# Design review: a nanobody against a DUF2187 family protein

The target was a DUF2187 family protein from Bacillaceae, possibly a single domain of it.

Target sequence: MRRVRASIGNHILFKRNGHNILGYVVIVRQNSVVVKIRRDIAERLKYKNEFTVVNHNNYEIIIEKGTVA

Starting nanobody: QVQLQESGGGLVQAGGSLTLSCAVSGLTNLLVLEGWFRQAPGKEREFVAAIDLFLERAYYTDSVKGRFTISRDNAKNTVFLQMNSLKPEDTAVYYCAAASYLPKGPIGSPRAYKYWGQGTQVTVSS

This is the structural model for those sequences.
């Protein structure tokens, strides 16, 4: 069963170091997305910049609650 | 949940300056927008300024461009509104607001913002 993949401009929810992190999708790759995270969160995680890569199996796409297709 | 607390309001003469602060606490990691609205007596709440937390881009209503600056202290989870060259028409209660992911409207609409502070009064005398 194929998972629905995020598109550029989607927000995704993923985990890092036990924390739920919101990412804004900027690139979609074959196996992953590149997301921008908030700078304050990147600083807290001690990342070198605001971008990180998330495998398609490791995130949930954030869609508006109450508008189910 | 998210709590917002404004401070820094007061009485100032026209041409003066004030800095408003908004302490943002709770489940803040899921926020995408932080901003300011204002409401004068008998009027609808109107957009003043907002920052997109991902793109780090500021947006302003036309009447405040060049006079007001929105900024953020990431370490303190605090949003600021620097108000310069204040005019009597800037008199209002100023509200801090925040939007979680999937805002239900454009950045200038109150509908985009799920969380609101209690407001702080700004009064500009002539």
């Amino acid at each position: 069963m194929r998972r629905v993949r995020a598109s550029i401009g989607n927000h995704i929810l993923f985990k890092r170091n036990g924390h739920n992190i919101l990412g804004y999708v900027v690139i979609v790759r074959q196996n992953s997305v590149v997301v921008k995270i908030r700078r304050d969160i990147a600083e807290r995680l001690k990342y070198k910049n605001e971008f990180t890569v998330v495998n398609h199996n490791n995130y949930e796409i954030i869609i508006e609650k109450g508008t189910v297709a | 949940q998210v709590q917002l607390q404004e401070s820094g309001g007061g009485l100032v003469q026209a041409g003066g300056s004030l800095t408003l602060s908004c302490a943002v606490s709770g489940l803040t990691n899921l926020l995408v927008l932080e901003g300011w609205f204002r409401q004068a007596p008998g009027k609808e709440r109107e957009f003043v300024a907002a920052i997109d937390l991902f793109l780090e881009r500021a947006y302003y209503t036309d009447s405040v461009k060049g006079r007001f600056t929105i900024s953020r202290d990431n370490a303190k989870n605090t949003v600021f509104l620097q108000m310069n060259s204040l005019k009597p028409e800037d008199t209002a209660v100023y509200y801090c607001a925040a939007a979680s992911y999937l805002p239900k409207g454009p950045i200038g609409s109150p509908r985009a913002y799920k969380y609101w502070g209690q407001g702080t009064q700004v009064t500009v005398s002539s």

Residues are numbered sequentially along each chain, without an antibody numbering scheme. All structures and binding changes described here came from computation, and none was checked by measurement.

The starting design used all three CDR loops. In CDR1, the backbones of Thr28 and Leu31 hydrogen-bonded to target Arg38, Asn29 met the target helix carrying Ile41 and Arg44, and Val32 lay against His11. CDR2 reached target Arg38, Arg39 and the neighbouring strands, while CDR3 rested near the target loop from Ile62 to Glu64. Framework residues Arg72 and Asn74 contacted target Asp40.

Each variant carried one mutation and was compared with the reference, the best design up to that point.

## The CDR3 and CDR2 contacts

The first variant, Y101D, replaced a CDR3 tyrosine that packed against target Leu22 and Ile62. Predicted binding was about unchanged, and the starting design remained the reference. Asp101 only grazed Ile62, which suggested that the tyrosine ring had offered little net benefit.

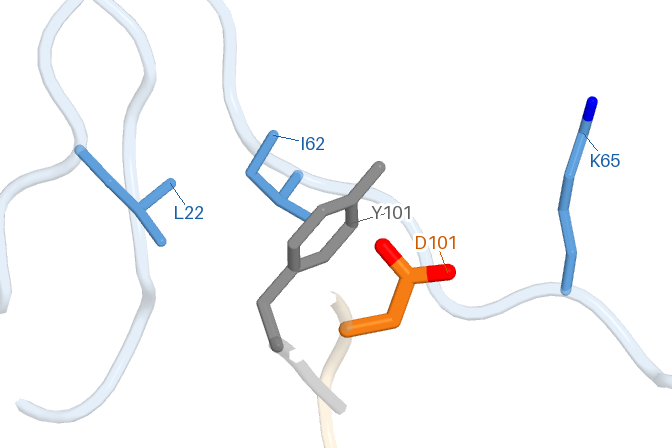
Y101D beside target Leu22, Ile62 and Lys65, with the old side chain gray, the new one orange and target residues blue, as in all close-ups. Each close-up shows one of several predicted models, with close polar atoms joined by dashes; the text follows the consensus of the predictions, so the two can differ.

In CDR2, L53S changed a leucine that rested on target Arg38. The result was a predicted loss, and the complex could not be modelled with confidence. Serine was probably too short and polar to cover the hydrocarbon stem of the arginine.

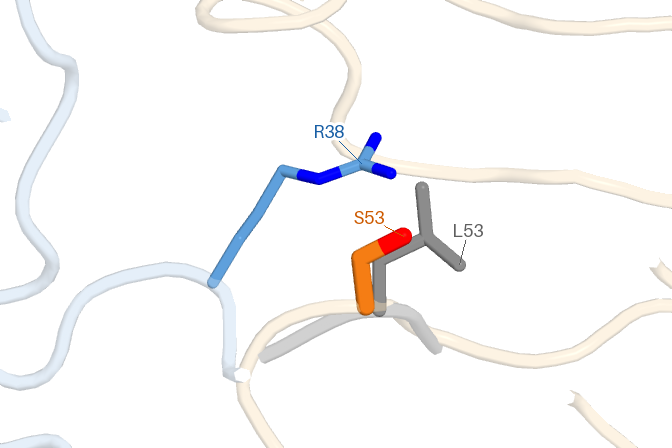
L53S next to target Arg38.

F54D altered the adjacent phenylalanine, which sat among target His11, Leu22, Gly23, Tyr24, Ile37 and Arg38 and hydrogen-bonded to the target at Lys36 through a backbone group. This variant was predicted to bind far more weakly and had no reliable pose. Aspartate would give up the ring's packing and put a charge in a largely nonpolar pocket, a likely reason for the loss.

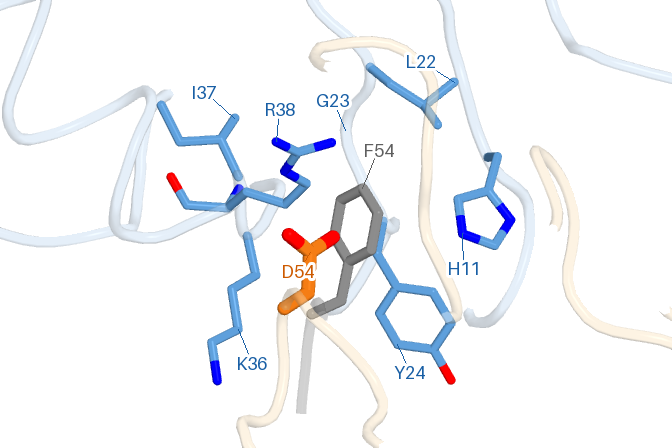
F54D laid onto the earlier design's pose, among target His11, Leu22, Gly23, Tyr24, Lys36, Ile37 and Arg38.

Back in CDR3, L102H replaced a leucine lying along target Ile62, Ile63 and Glu64. It was expected to bind about as well as the reference and was not kept. His102 packed against both isoleucines and hydrogen-bonded to their backbone, but binder Asn29 lost its hydrogen bond to target Arg44. These changes may have offset each other.

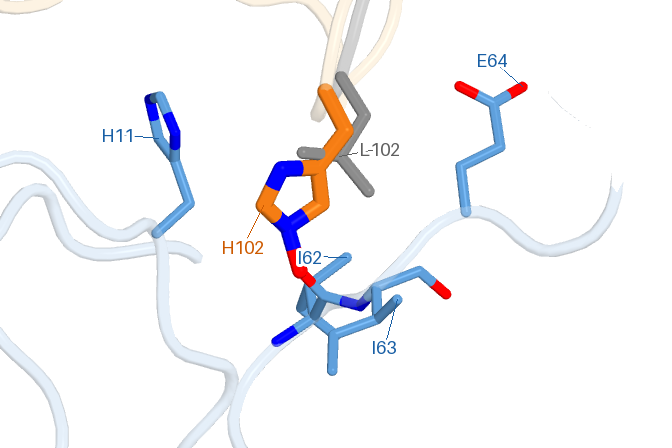
L102H with target His11, Ile62, Ile63 and Glu64.

L53R put a positive charge where the binder's leucine met target Arg38. Predicted binding held roughly level, so the leucine stayed. Arg53 still packed on Arg38, despite their like charges, and formed a salt bridge with target Asp40, while binder Arg72 lost its contacts with both. One arginine seemed to have taken over from another, its long stem standing in for leucine.

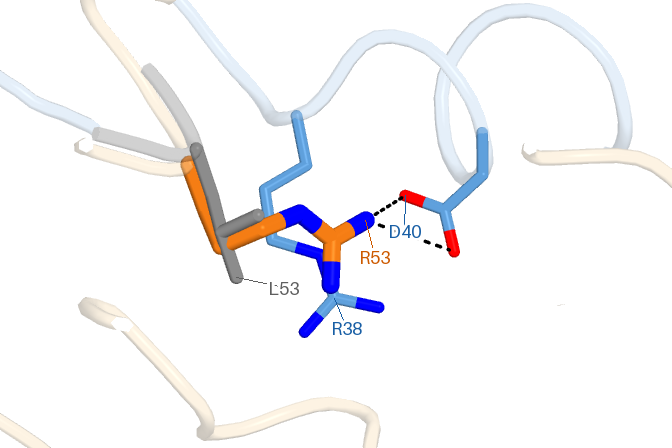
L53R near target Arg38 and Asp40.

## Around CDR1 and target Arg38

L30F enlarged a CDR1 leucine that only brushed target Leu13, Leu22 and Arg38. It brought a large predicted gain and became the reference. Phe30 lightly touched the same residues and also Asn20, while binder Leu102 stopped packing on target Glu64. The ring may have filled the space by the target leucines better, although such faint contacts did not explain the size of the gain.

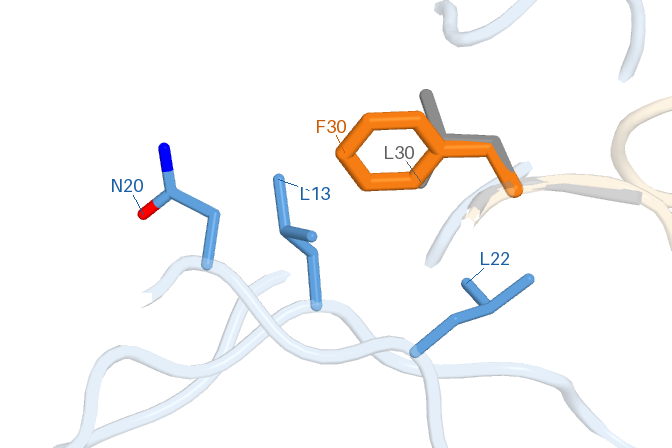
L30F facing target Leu13, Asn20 and Leu22.

On this Phe30 background, L53A shortened the leucine against target Arg38. The variant was expected to be a much weaker binder. Ala53 still touched Arg38, but the interface shifted. Binder Asn29 traded its hydrogen bond to target Arg44 for one to the Asn20 backbone, and binder Val32 left target His11. New contacts, including a salt bridge from binder Glu34 to Arg38, evidently did not compensate. Like serine, alanine was probably too small to hold the arrangement.

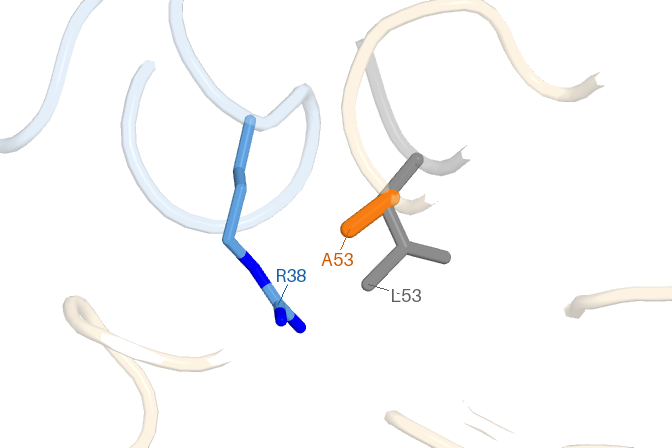
L53A beside target Arg38.

N29E changed the CDR1 asparagine that lay on target Ile41 and hydrogen-bonded to Arg44. A large predicted loss followed, with no trustworthy pose. Although glutamate might have paired with the arginine, its extra length and charge may have fitted poorly against the isoleucine.

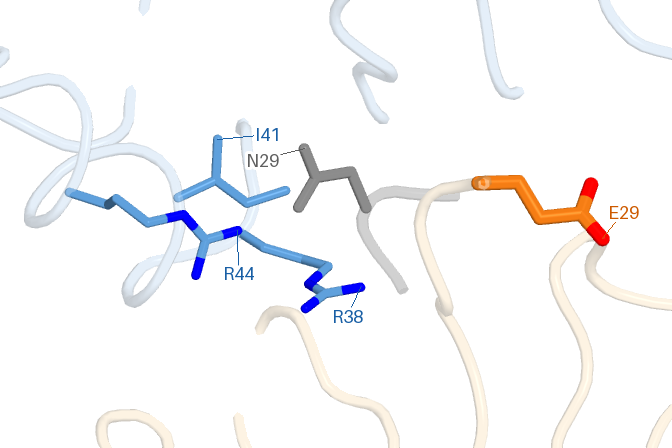
N29E laid onto the earlier design's pose, with target Arg38, Ile41 and Arg44.

L102G removed a CDR3 side chain that, in this reference, merely skimmed target His11 and Glu64. Predicted binding hardly moved, and the reference stood. Gly102 kept a faint contact with His11, so the leucine appeared to contribute little in this setting.

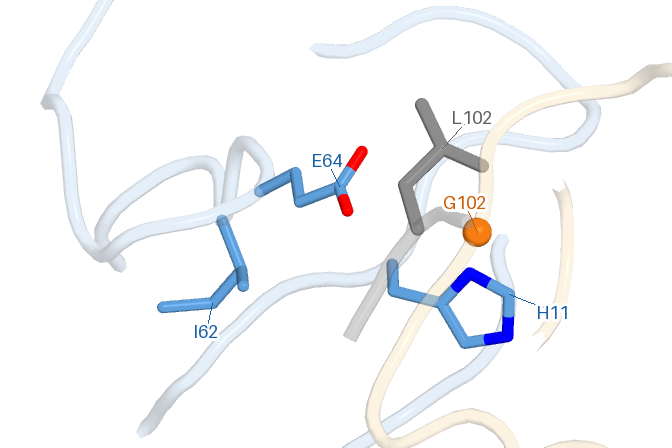
L102G near target His11, Ile62 and Glu64.

T28Y placed a large ring at a CDR1 position whose backbone hydrogen-bonded to target Arg38. The prediction was essentially neutral, and the mutation was not carried forward. Tyr28 preserved that bond, though binder Tyr101 came away from target Ile62. The side chain at position 28 probably mattered less than its backbone.

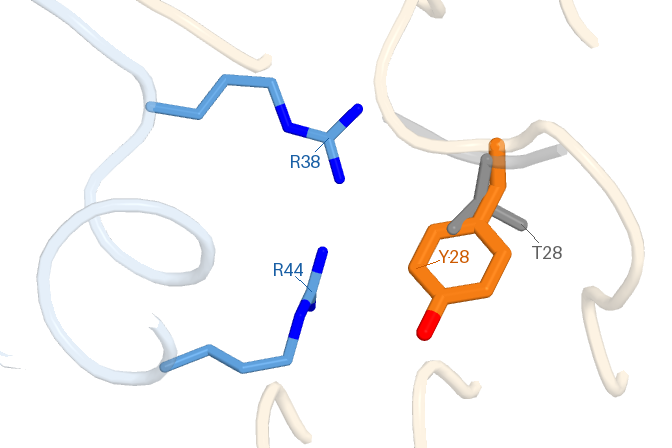
T28Y with target Arg38 and Arg44.

V32Q swapped the CDR1 valine against target His11 for a longer, polar residue. It was predicted to bind much worse. Gln32 hydrogen-bonded to His11 in place of the packing contact, apparently a poor trade, since a polar group must shed water to enter an interface.

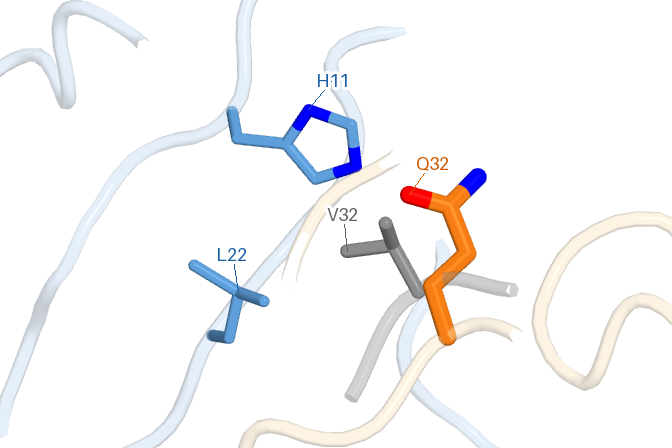
V32Q beside target His11 and Leu22.

L31Y changed the other CDR1 residue whose backbone bonded to target Arg38. This variant was predicted to bind far more weakly. The bond survived, binder Tyr101 gained packing on target Leu22, and binder Lys114 formed a salt bridge with target Glu64. The contacts did not account for the loss, though the leucine may have supported the shape of its own loop.

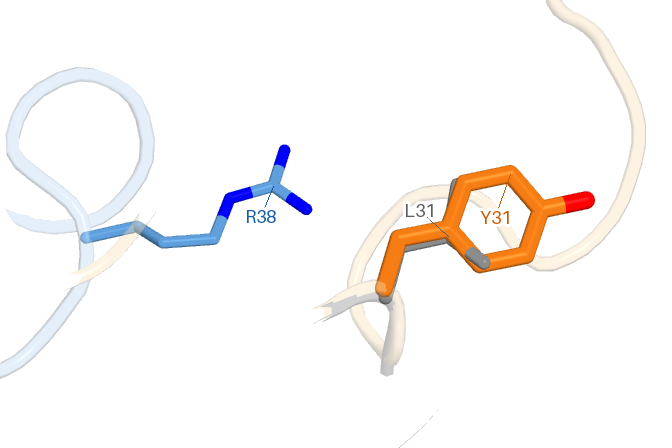
L31Y next to target Arg38.

## The Ile62 loop and the pocket by Tyr24

Y101P replaced the CDR3 tyrosine, which in the Phe30 reference packed on target Ile62. The variant was predicted to bind more tightly and became the reference, now carrying both L30F and Y101P. Pro101 packed against target Leu22 and Ile62, and binder Leu102 settled back onto Ile62, Ile63 and Glu64. Proline restricts the backbone and may have held CDR3 in a suitable shape. This would also fit the neutral result with aspartate, which removed the ring without adding rigidity.

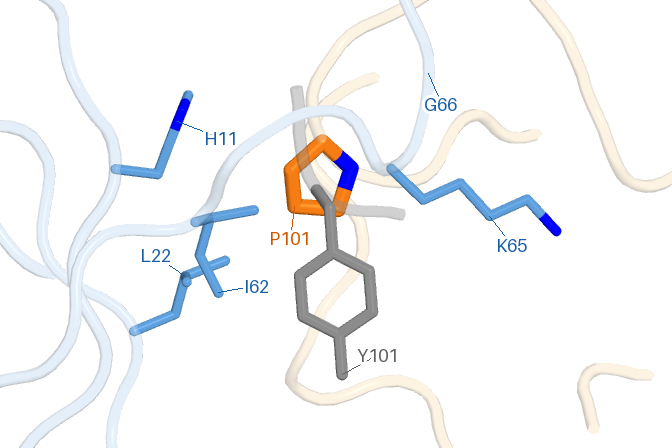
Y101P with target His11, Leu22, Ile62, Lys65 and Gly66.

L53Y introduced an aromatic ring in place of the CDR2 leucine on target Arg38. The outcome was a large predicted loss. Tyr53 still packed on the arginine and binder Phe54 gained packing on target Lys36, so the contacts gave no clear cause. Together, the variants at position 53 suggested a need for a fairly long, flexible side chain, which leucine and arginine supplied.

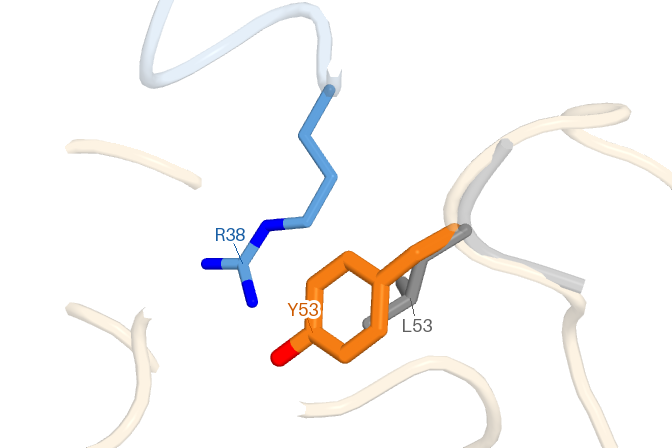
L53Y against target Arg38.

L102Y enlarged the leucine that once again lay along target Ile62, Ile63 and Glu64. It was expected to be a weaker binder. Tyr102 packed on target Asn10, Ile62 and Ile63 and hydrogen-bonded to the backbone of His11 and Ile62, while binder Pro101 shifted from target Leu22 to His11. Histidine and glycine had been tolerated before the proline was present, so the bulkier ring may have displaced the stiffened loop.

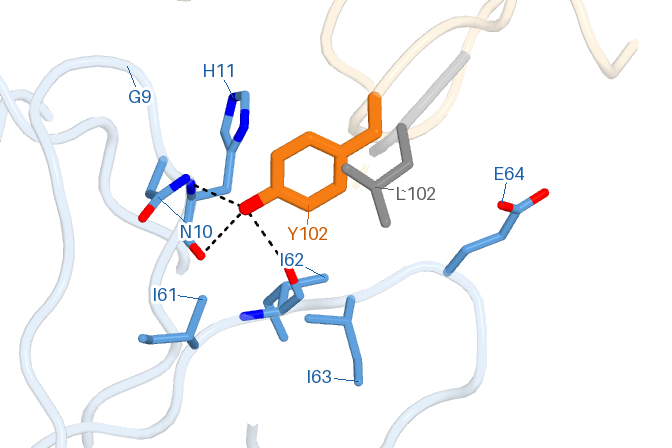
L102Y among target Gly9, Asn10, His11 and Ile61 to Glu64.

F54L put a smaller hydrophobic residue into the target pocket lined by His11, Leu22, Gly23, Tyr24, Ile37 and Arg38. It was predicted to bind much worse. Leu54 kept the backbone bond with Lys36 but no longer reached His11, Leu22 or Gly23. Binder Val32 and Leu55 also lost their packing on target His11 and Tyr24, respectively. Leucine seemed to leave the pocket underfilled.

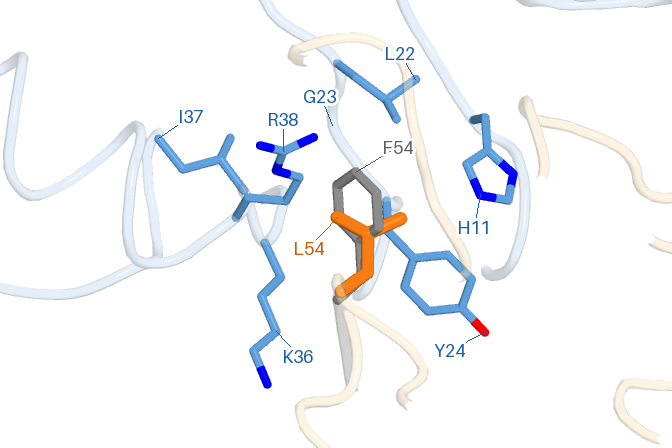
F54L among target His11, Leu22, Gly23, Tyr24, Lys36, Ile37 and Arg38.

F54W offered the same pocket a larger ring than the phenylalanine that occupied it. This produced a large predicted loss, and no dependable pose emerged. Tryptophan was probably too big, which, with the aspartate and leucine results, pointed to a pocket closely matched to phenylalanine.

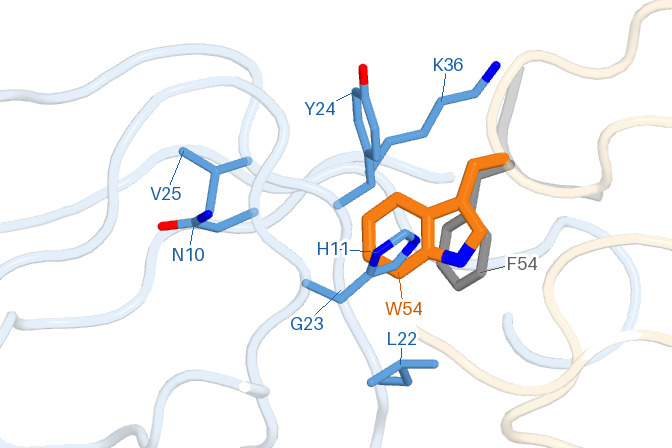
F54W laid onto the earlier design's pose, with target Asn10, His11, Leu22, Gly23, Tyr24, Val25 and Lys36.

## The interface as a whole

The best design combined L30F and Y101P and was predicted to bind far better than the starting nanobody. In its confidently modelled interface, Phe30 packed on target Leu13, and Pro101 on target Leu22 and Ile62.

Final nanobody: QVQLQESGGGLVQAGGSLTLSCAVSGLTNFLVLEGWFRQAPGKEREFVAAIDLFLERAYYTDSVKGRFTISRDNAKNTVFLQMNSLKPEDTAVYYCAAASPLPKGPIGSPRAYKYWGQGTQVTVSS

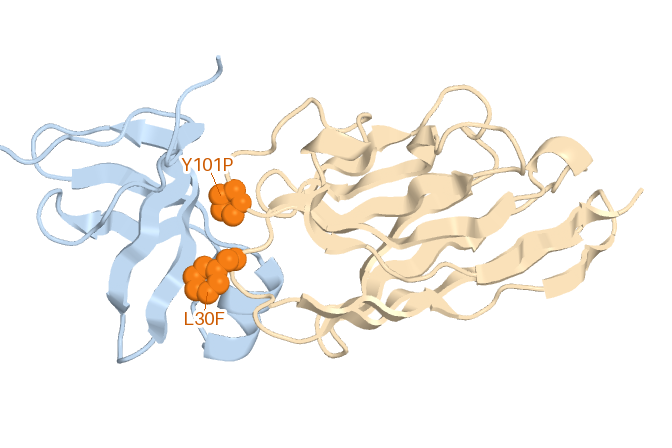
The final complex, with the target pale blue, the binder pale orange and the side chains that differ from the start as orange spheres.

The predictions favored an interface built on CDR1 and CDR2. They called for phenylalanine at binder position 54 in the pocket by target Tyr24, and leucine or a similarly flexible chain at 53 against target Arg38. In CDR1 they favored asparagine at 29 by target Ile41 and Arg44, phenylalanine at 30 near Leu13, leucine at 31, and compact, nonpolar valine at 32 against His11. In CDR3, proline at 101 followed by leucine suited the target's Ile62 loop. Positions 28 and 102 allowed some variation.

The predictions argued against smaller, larger or charged replacements at 54, short or aromatic side chains at 53, glutamate at 29, glutamine at 32, and tyrosine at 31 or 102. Added hydrogen bonds and salt bridges did not by themselves improve predicted binding, and a close fit of nonpolar side chains appeared to matter more.